User: What surface does this minibinder cover on its target, small ribosomal subunit protein uS11c from Welwitschia mirabilis?

Target: MKPRLLNSFRGYRYRYRYRYGYRRKKPEIRNIDKGIIHILASFNNTIITVTDVKGHVIYWSSAGACGFKGPKKGSAFAAQKATESVIYRVVIKRAAVLITGCGKGRDAALRVIQHNRIPIRAVVDITPNPHNGCRPPAKRRV

Starting binder: DEIRIRFWSNSMKDVFDYLDELLPFFTKSPVERAERTTDKDGNPVLILFIEDGSRIIVQVYPLQ

In silico complex, binder last:
Amino acid sequence: MKPRLLNSFRGYRYRYRYRYGYRRKKPEIRNIDKGIIHILASFNNTIITVTDVKGHVIYWSSAGACGFKGPKKGSAFAAQKATESVIYRVVIKRAAVLITGCGKGRDAALRVIQHNRIPIRAVVDITPNPHNGCRPPAKRRV
Amino acid sequence: DEIRIRFWSNSMKDVFDYLDELLPFFTKSPVERAERTTDKDGNPVLILFIEDGSRIIVQVYPLQ
Repeated sequence: MKPRLLNSFRGYRYRYRYRYGYRRKKPEIRNIDKGIIHILASFNNTIITVTDVKGHVIYWSSAGACGFKGPKKGSAFAAQKATESVIYRVVIKRAAVLITGCGKGRDAALRVIQHNRIPIRAVVDITPNPHNGCRPPAKRRV
Repeated sequence: DEIRIRFWSNSMKDVFDYLDELLPFFTKSPVERAERTTDKDGNPVLILFIEDGSRIIVQVYPLQ
């Protein structure tokens, strides 16, 4: 089965212009040549940001922006939804993925990017000292 | 002082290109010099010596 996205490659904006009077949930698609997908996967949240290589933000979302609350903002499912909400709004010819943090959303966000066939040229992990691991903020035990 | 970065890419050209663009996220000081070597498995390692005296170690692995 041919993907329906092939019909929108060259003509998405053209076809979009022909649909007069009804345009709900058809977001503007941003085209960028080289982009950076930033994954910040903290214990209690996942934030996905797409920038150009100069750091100008194109789109961002987070688990909170997708309606998840409390501890569920750090879940893999919340990260999946946050990532989907961002990458459906961009077309990136060459992407690097920059990963920070040790939250559960880290691998989930990567998996979504791979399944959506974004051309990934590099994955960069800058999480400090991986053998120490990441620990949650200030967890107190008496 | 030392920052360790893991890079997954199949092209050293892409590594150099993206590293130049990503450096401002890692440091505010210029790179003084760089060395290229290999780890025990033959994977590339870049050592960036920063003017503030710190180092950035970039380990490169095959993507996928």

Expert: It covers the edge and one face of a beta sheet. The binder's first strand pairs with target V123 and D125, while its first helix lies across target I36, A96 and L98. All structures and binding outcomes here are predictions from modelled complexes, not measurements.

User: What do I5K and F26W do in the first round?

Expert: Predicted affinity is lower. Binder I5, on the strand, and F26, on the helix, originally touch target I126, with F26 also meeting L98. The variant cannot be placed reliably, so contacts cannot explain the loss. The starting design remains the template, the best so far.

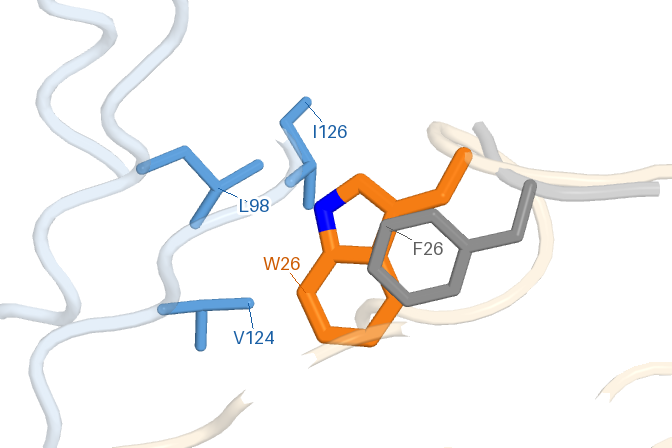
F26W near target L98, V124 and I126, with the old side chain gray, the new orange and target residues blue. These views use one predicted model apiece and draw its polar contacts as dashes; the text goes by what most predictions agree on, which may be fewer bonds.

User: And W8E with E21W?

Expert: The modelled interaction gets slightly weaker. Binder E8 keeps the backbone bond to target V123 but loses tryptophan's contact with D125. On the helix, W21 trades a salt bridge with target K34 for broader packing around I36, H38 and V53, and the binder shifts. Neither substitution is kept.

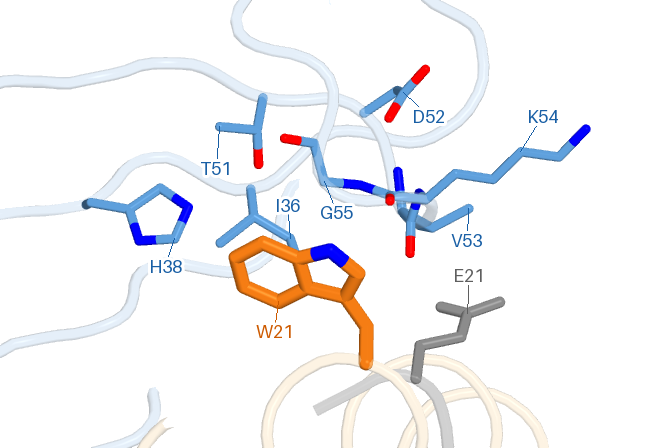
E21W beside target I36, H38 and V53.

User: What about E21I with F25Y?

Expert: Predicted affinity is far higher, and this becomes the template. Binder I21 loses the salt bridge to target K34 but still touches V53, plausibly a better match for a nonpolar side chain. Y25 lies against target H38 and L98, where phenylalanine meets H38 and I36. Either substitution could drive the gain.

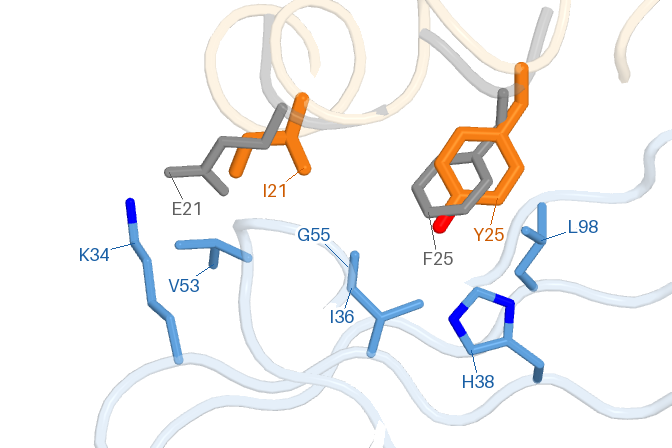
E21I and F25Y among target K34, I36, H38, V53 and L98.

User: How do R6I and F7L fare on the strand?

Expert: They are predicted to be deleterious and are dropped. Binder position 6 loses its salt bridge to target D125, and its backbone bond moves to V123 as the binder repositions. L7 retains phenylalanine's contact with target A122 but not V124.

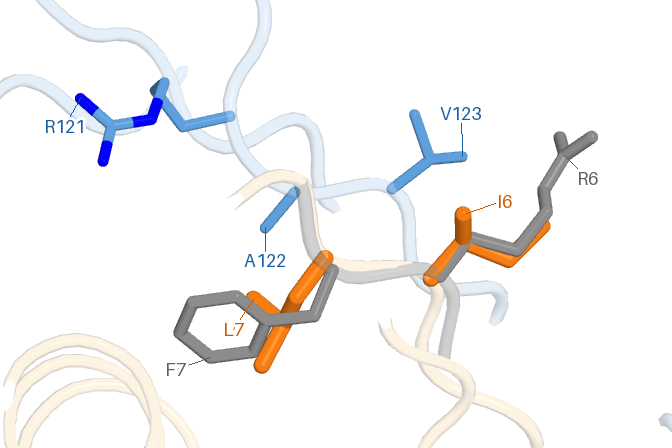
R6I and F7L near target R121, A122 and V123, with the old binder overlaid on the new pose.

User: And R6M with W8V?

Expert: This variant is far less likely to bind, by the model, so the template stands. Binder R6 and W8 pair with the target strand, and W8 rests against V123, D125, P136 and P137. Valine may be too small to replace it, but there is no dependable structure to check.

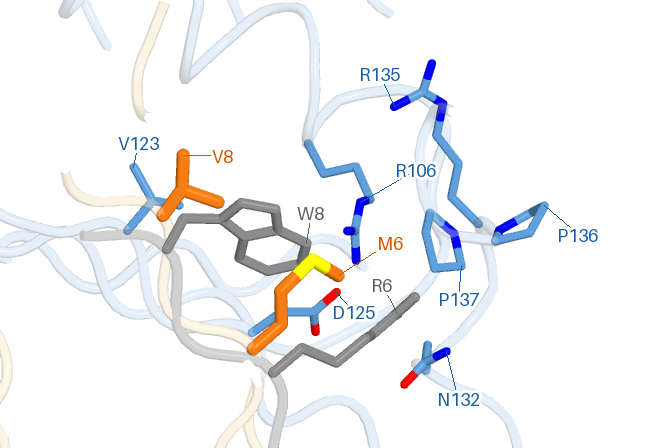
R6M and W8V near target V123, D125, P136 and P137.

User: What happens with R6N, F7M and S9V?

Expert: Together they are predicted to be neutral, and are not kept. Binder N6 loses the salt bridge to target D125 but preserves the backbone bond. M7 holds target V124 without A122, and V9 gives up serine's hydrogen bond to the R121 backbone.

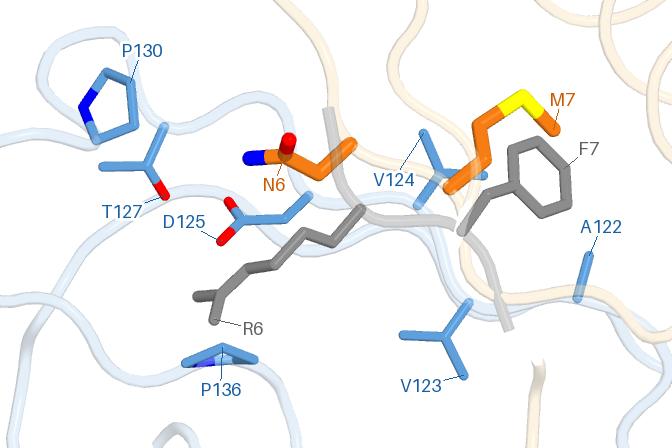
R6N and F7M beside target A122, V124 and D125.

User: And R6H with W8M?

Expert: The modelled interaction gets weaker, leaving the template unchanged. Both positions still pair with the target strand, but H6 lacks the salt bridge to target D125, and M8 keeps only V123 of tryptophan's packing partners. Since the previous round tolerates losing that bridge, the missing ring is the likelier cause.

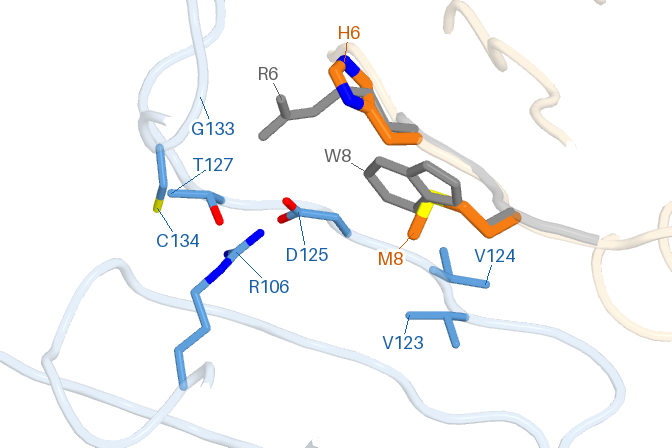
R6H and W8M along target V123, V124 and D125.

User: What does R6L do alone?

Expert: Predicted affinity is about the same, so R6 stays. Leucine keeps the backbone bond to target D125 and touches N132. Losing arginine's attraction to target D125 may be offset by removing its repulsion from R106.

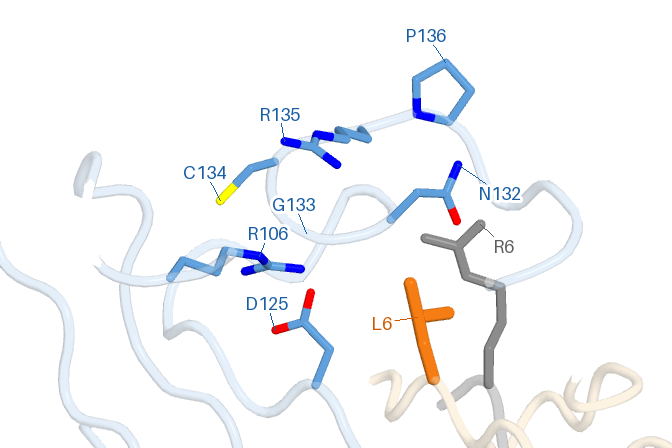
R6L near target R106, D125 and N132.

User: What about Y18W on the helix?

Expert: It is predicted to be beneficial and joins the template. Tyrosine lies against target A96 and R121, and tryptophan extends to K34, R94, A95 and A122 as well. Its larger ring may fit this patch better than tyrosine's.

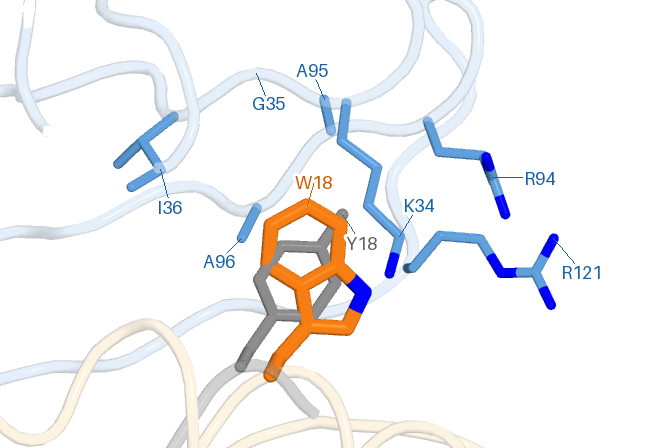
Y18W among target K34, R94, A95, A96 and R121.

User: And R4T with I21V?

Expert: The modelled interaction is essentially unchanged, and neither carries forward. Binder R4 has no consistent partner, and T4 only grazes the target strand. V21 touches target V53 as isoleucine does, suggesting that a smaller nonpolar group suffices.

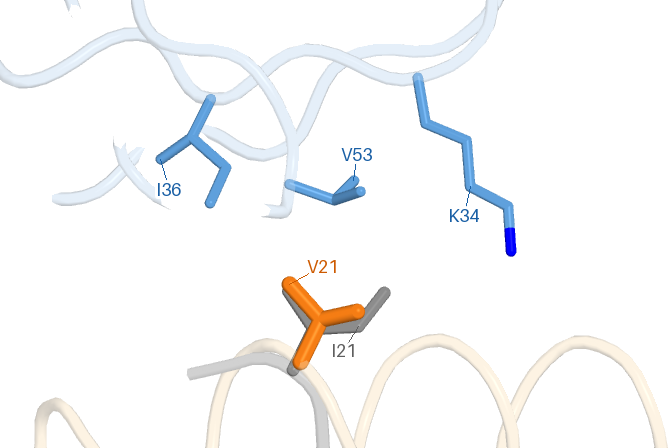
I21V beside target K34, I36 and V53.

User: How does W18V fare?

Expert: It is predicted to be neutral, and W18 stays. Valine reaches only target A96 and R121, so coverage alone cannot explain tryptophan's advantage over tyrosine. The binder shifts, and its D14 switches salt bridges from target R121 to R94, which may compensate.

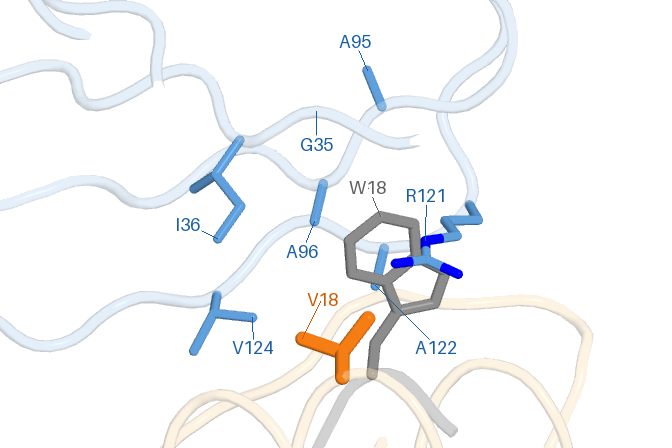
W18V near target A96, R121 and A122.

User: And W8V with W18H?

Expert: Predicted affinity is far lower, so both tryptophans stay. In the template, W8 covers target V123 and D125, and W18 the patch around A96. No reliable arrangement emerges for the variant. W8V again accompanies a large loss, though it is not tested alone.

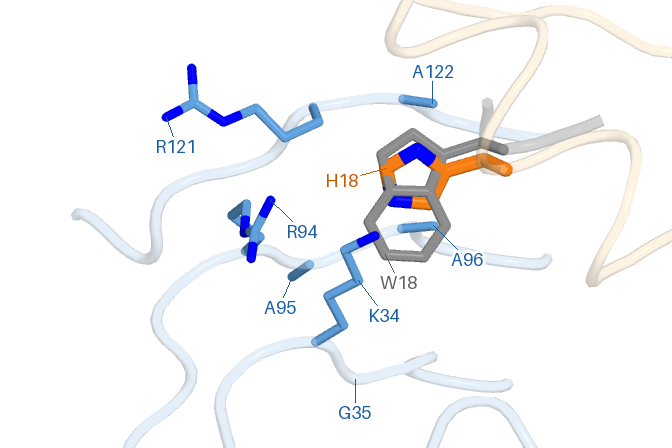
W18H among target R94, A96 and R121.

User: What do F7V, W18E and F26W do?

Expert: The modelled interaction gets much weaker, and all are discarded. Binder V7 loses target A122, E18 exchanges most of tryptophan's packing for a salt bridge with R121, and W26 leaves V124 for M1 and L5. The binder moves, and its Y25 loses target H38 and L98. Poorer coverage of the sheet may be responsible.

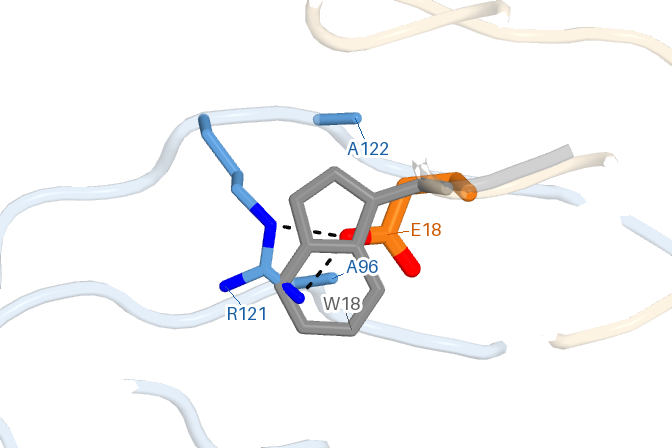
W18E near target A96, R121 and A122, with the old binder overlaid on the new pose.

User: And R4M with D14E?

Expert: Predicted affinity is slightly higher, making this the template. On the helix, D14 forms a salt bridge with target R121, while the longer E14 reaches R94 too. M4 only brushes the target, so E14 seems the likelier contributor. The strand pairing also differs here: binder R6 bonds to target V123, and W8 to R121.

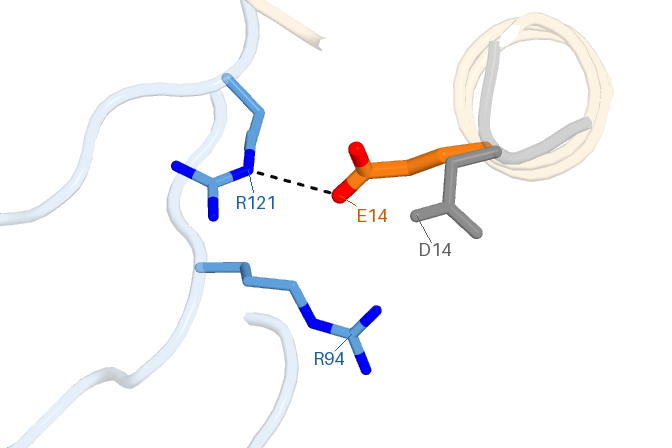
D14E beside target R94 and R121, with the old binder overlaid on the new pose.

User: What about M4R, R6L and F26I?

Expert: The design is more likely to bind, by the model, and all three carry forward. Binder position 4 still hardly meets the target, L6 keeps the backbone bond to V123, and I26 retains V124 while losing I126. These contacts do not explain the gain, and R6L alone is predicted to be neutral on an earlier template.

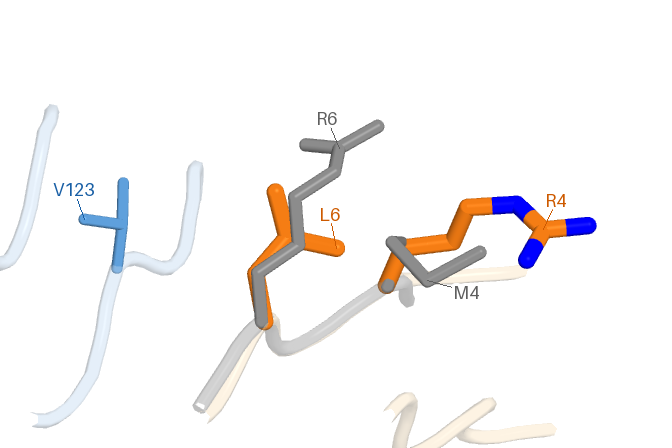
R6L and M4R near target V123.

User: And W8F with Y25F?

Expert: Predicted affinity hardly changes, so the template stands. Binder F8 keeps the backbone bond to target R121 but loses packing against I120 and V123. F25 retains tyrosine's contacts with target I36, H38 and L98 and adds G55, suggesting that the hydroxyl is dispensable.

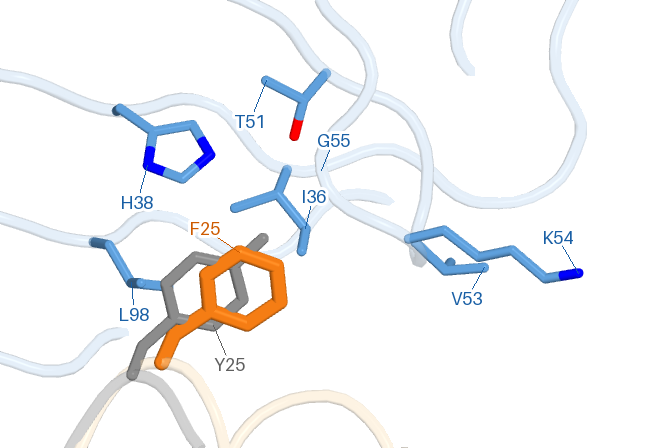
Y25F among target I36, H38, G55 and L98.

User: Which design is best overall, and what does this target want?

Expert: The best carries R6L, D14E, Y18W, E21I, F25Y and F26I, with far higher predicted affinity than the start and a confidently modelled interface.

Its sequence: DEIRILFWSNSMKEVFDWLDILLPYITKSPVERAERTTDKDGNPVLILFIEDGSRIIVQVYPLQ

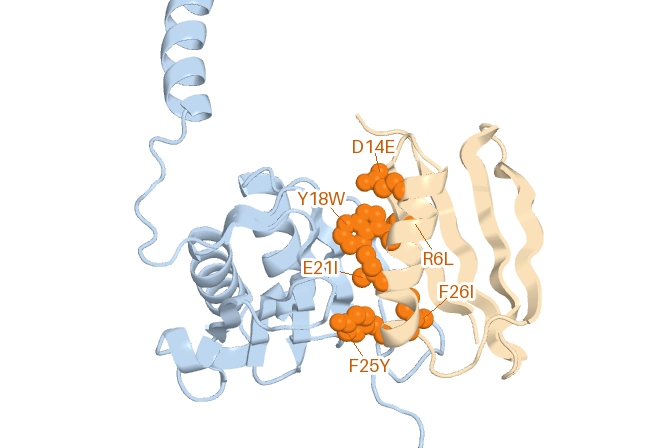
The final complex, with the target pale blue, the binder pale orange and side chains that differ from the start as orange spheres.

The predictions favor a binder strand paired to the target's sheet edge through positions 6 and 8, with F7 against target A122 and an aromatic residue at 8. Position 6 needs no charge.

On the helix, they favor an acidic residue at 14 reaching target R94 and R121, and tryptophan or valine at 18 over A96. They also favor a branched nonpolar residue at 21 against target V53, an aromatic ring at 25 over I36, H38 and L98, and isoleucine at 26 against V124.

They disfavor nonaromatic residues at binder position 8, leucine or valine at 7, lysine at 5, histidine or glutamate at 18, and tryptophan at 26, though each of these appears only alongside other substitutions.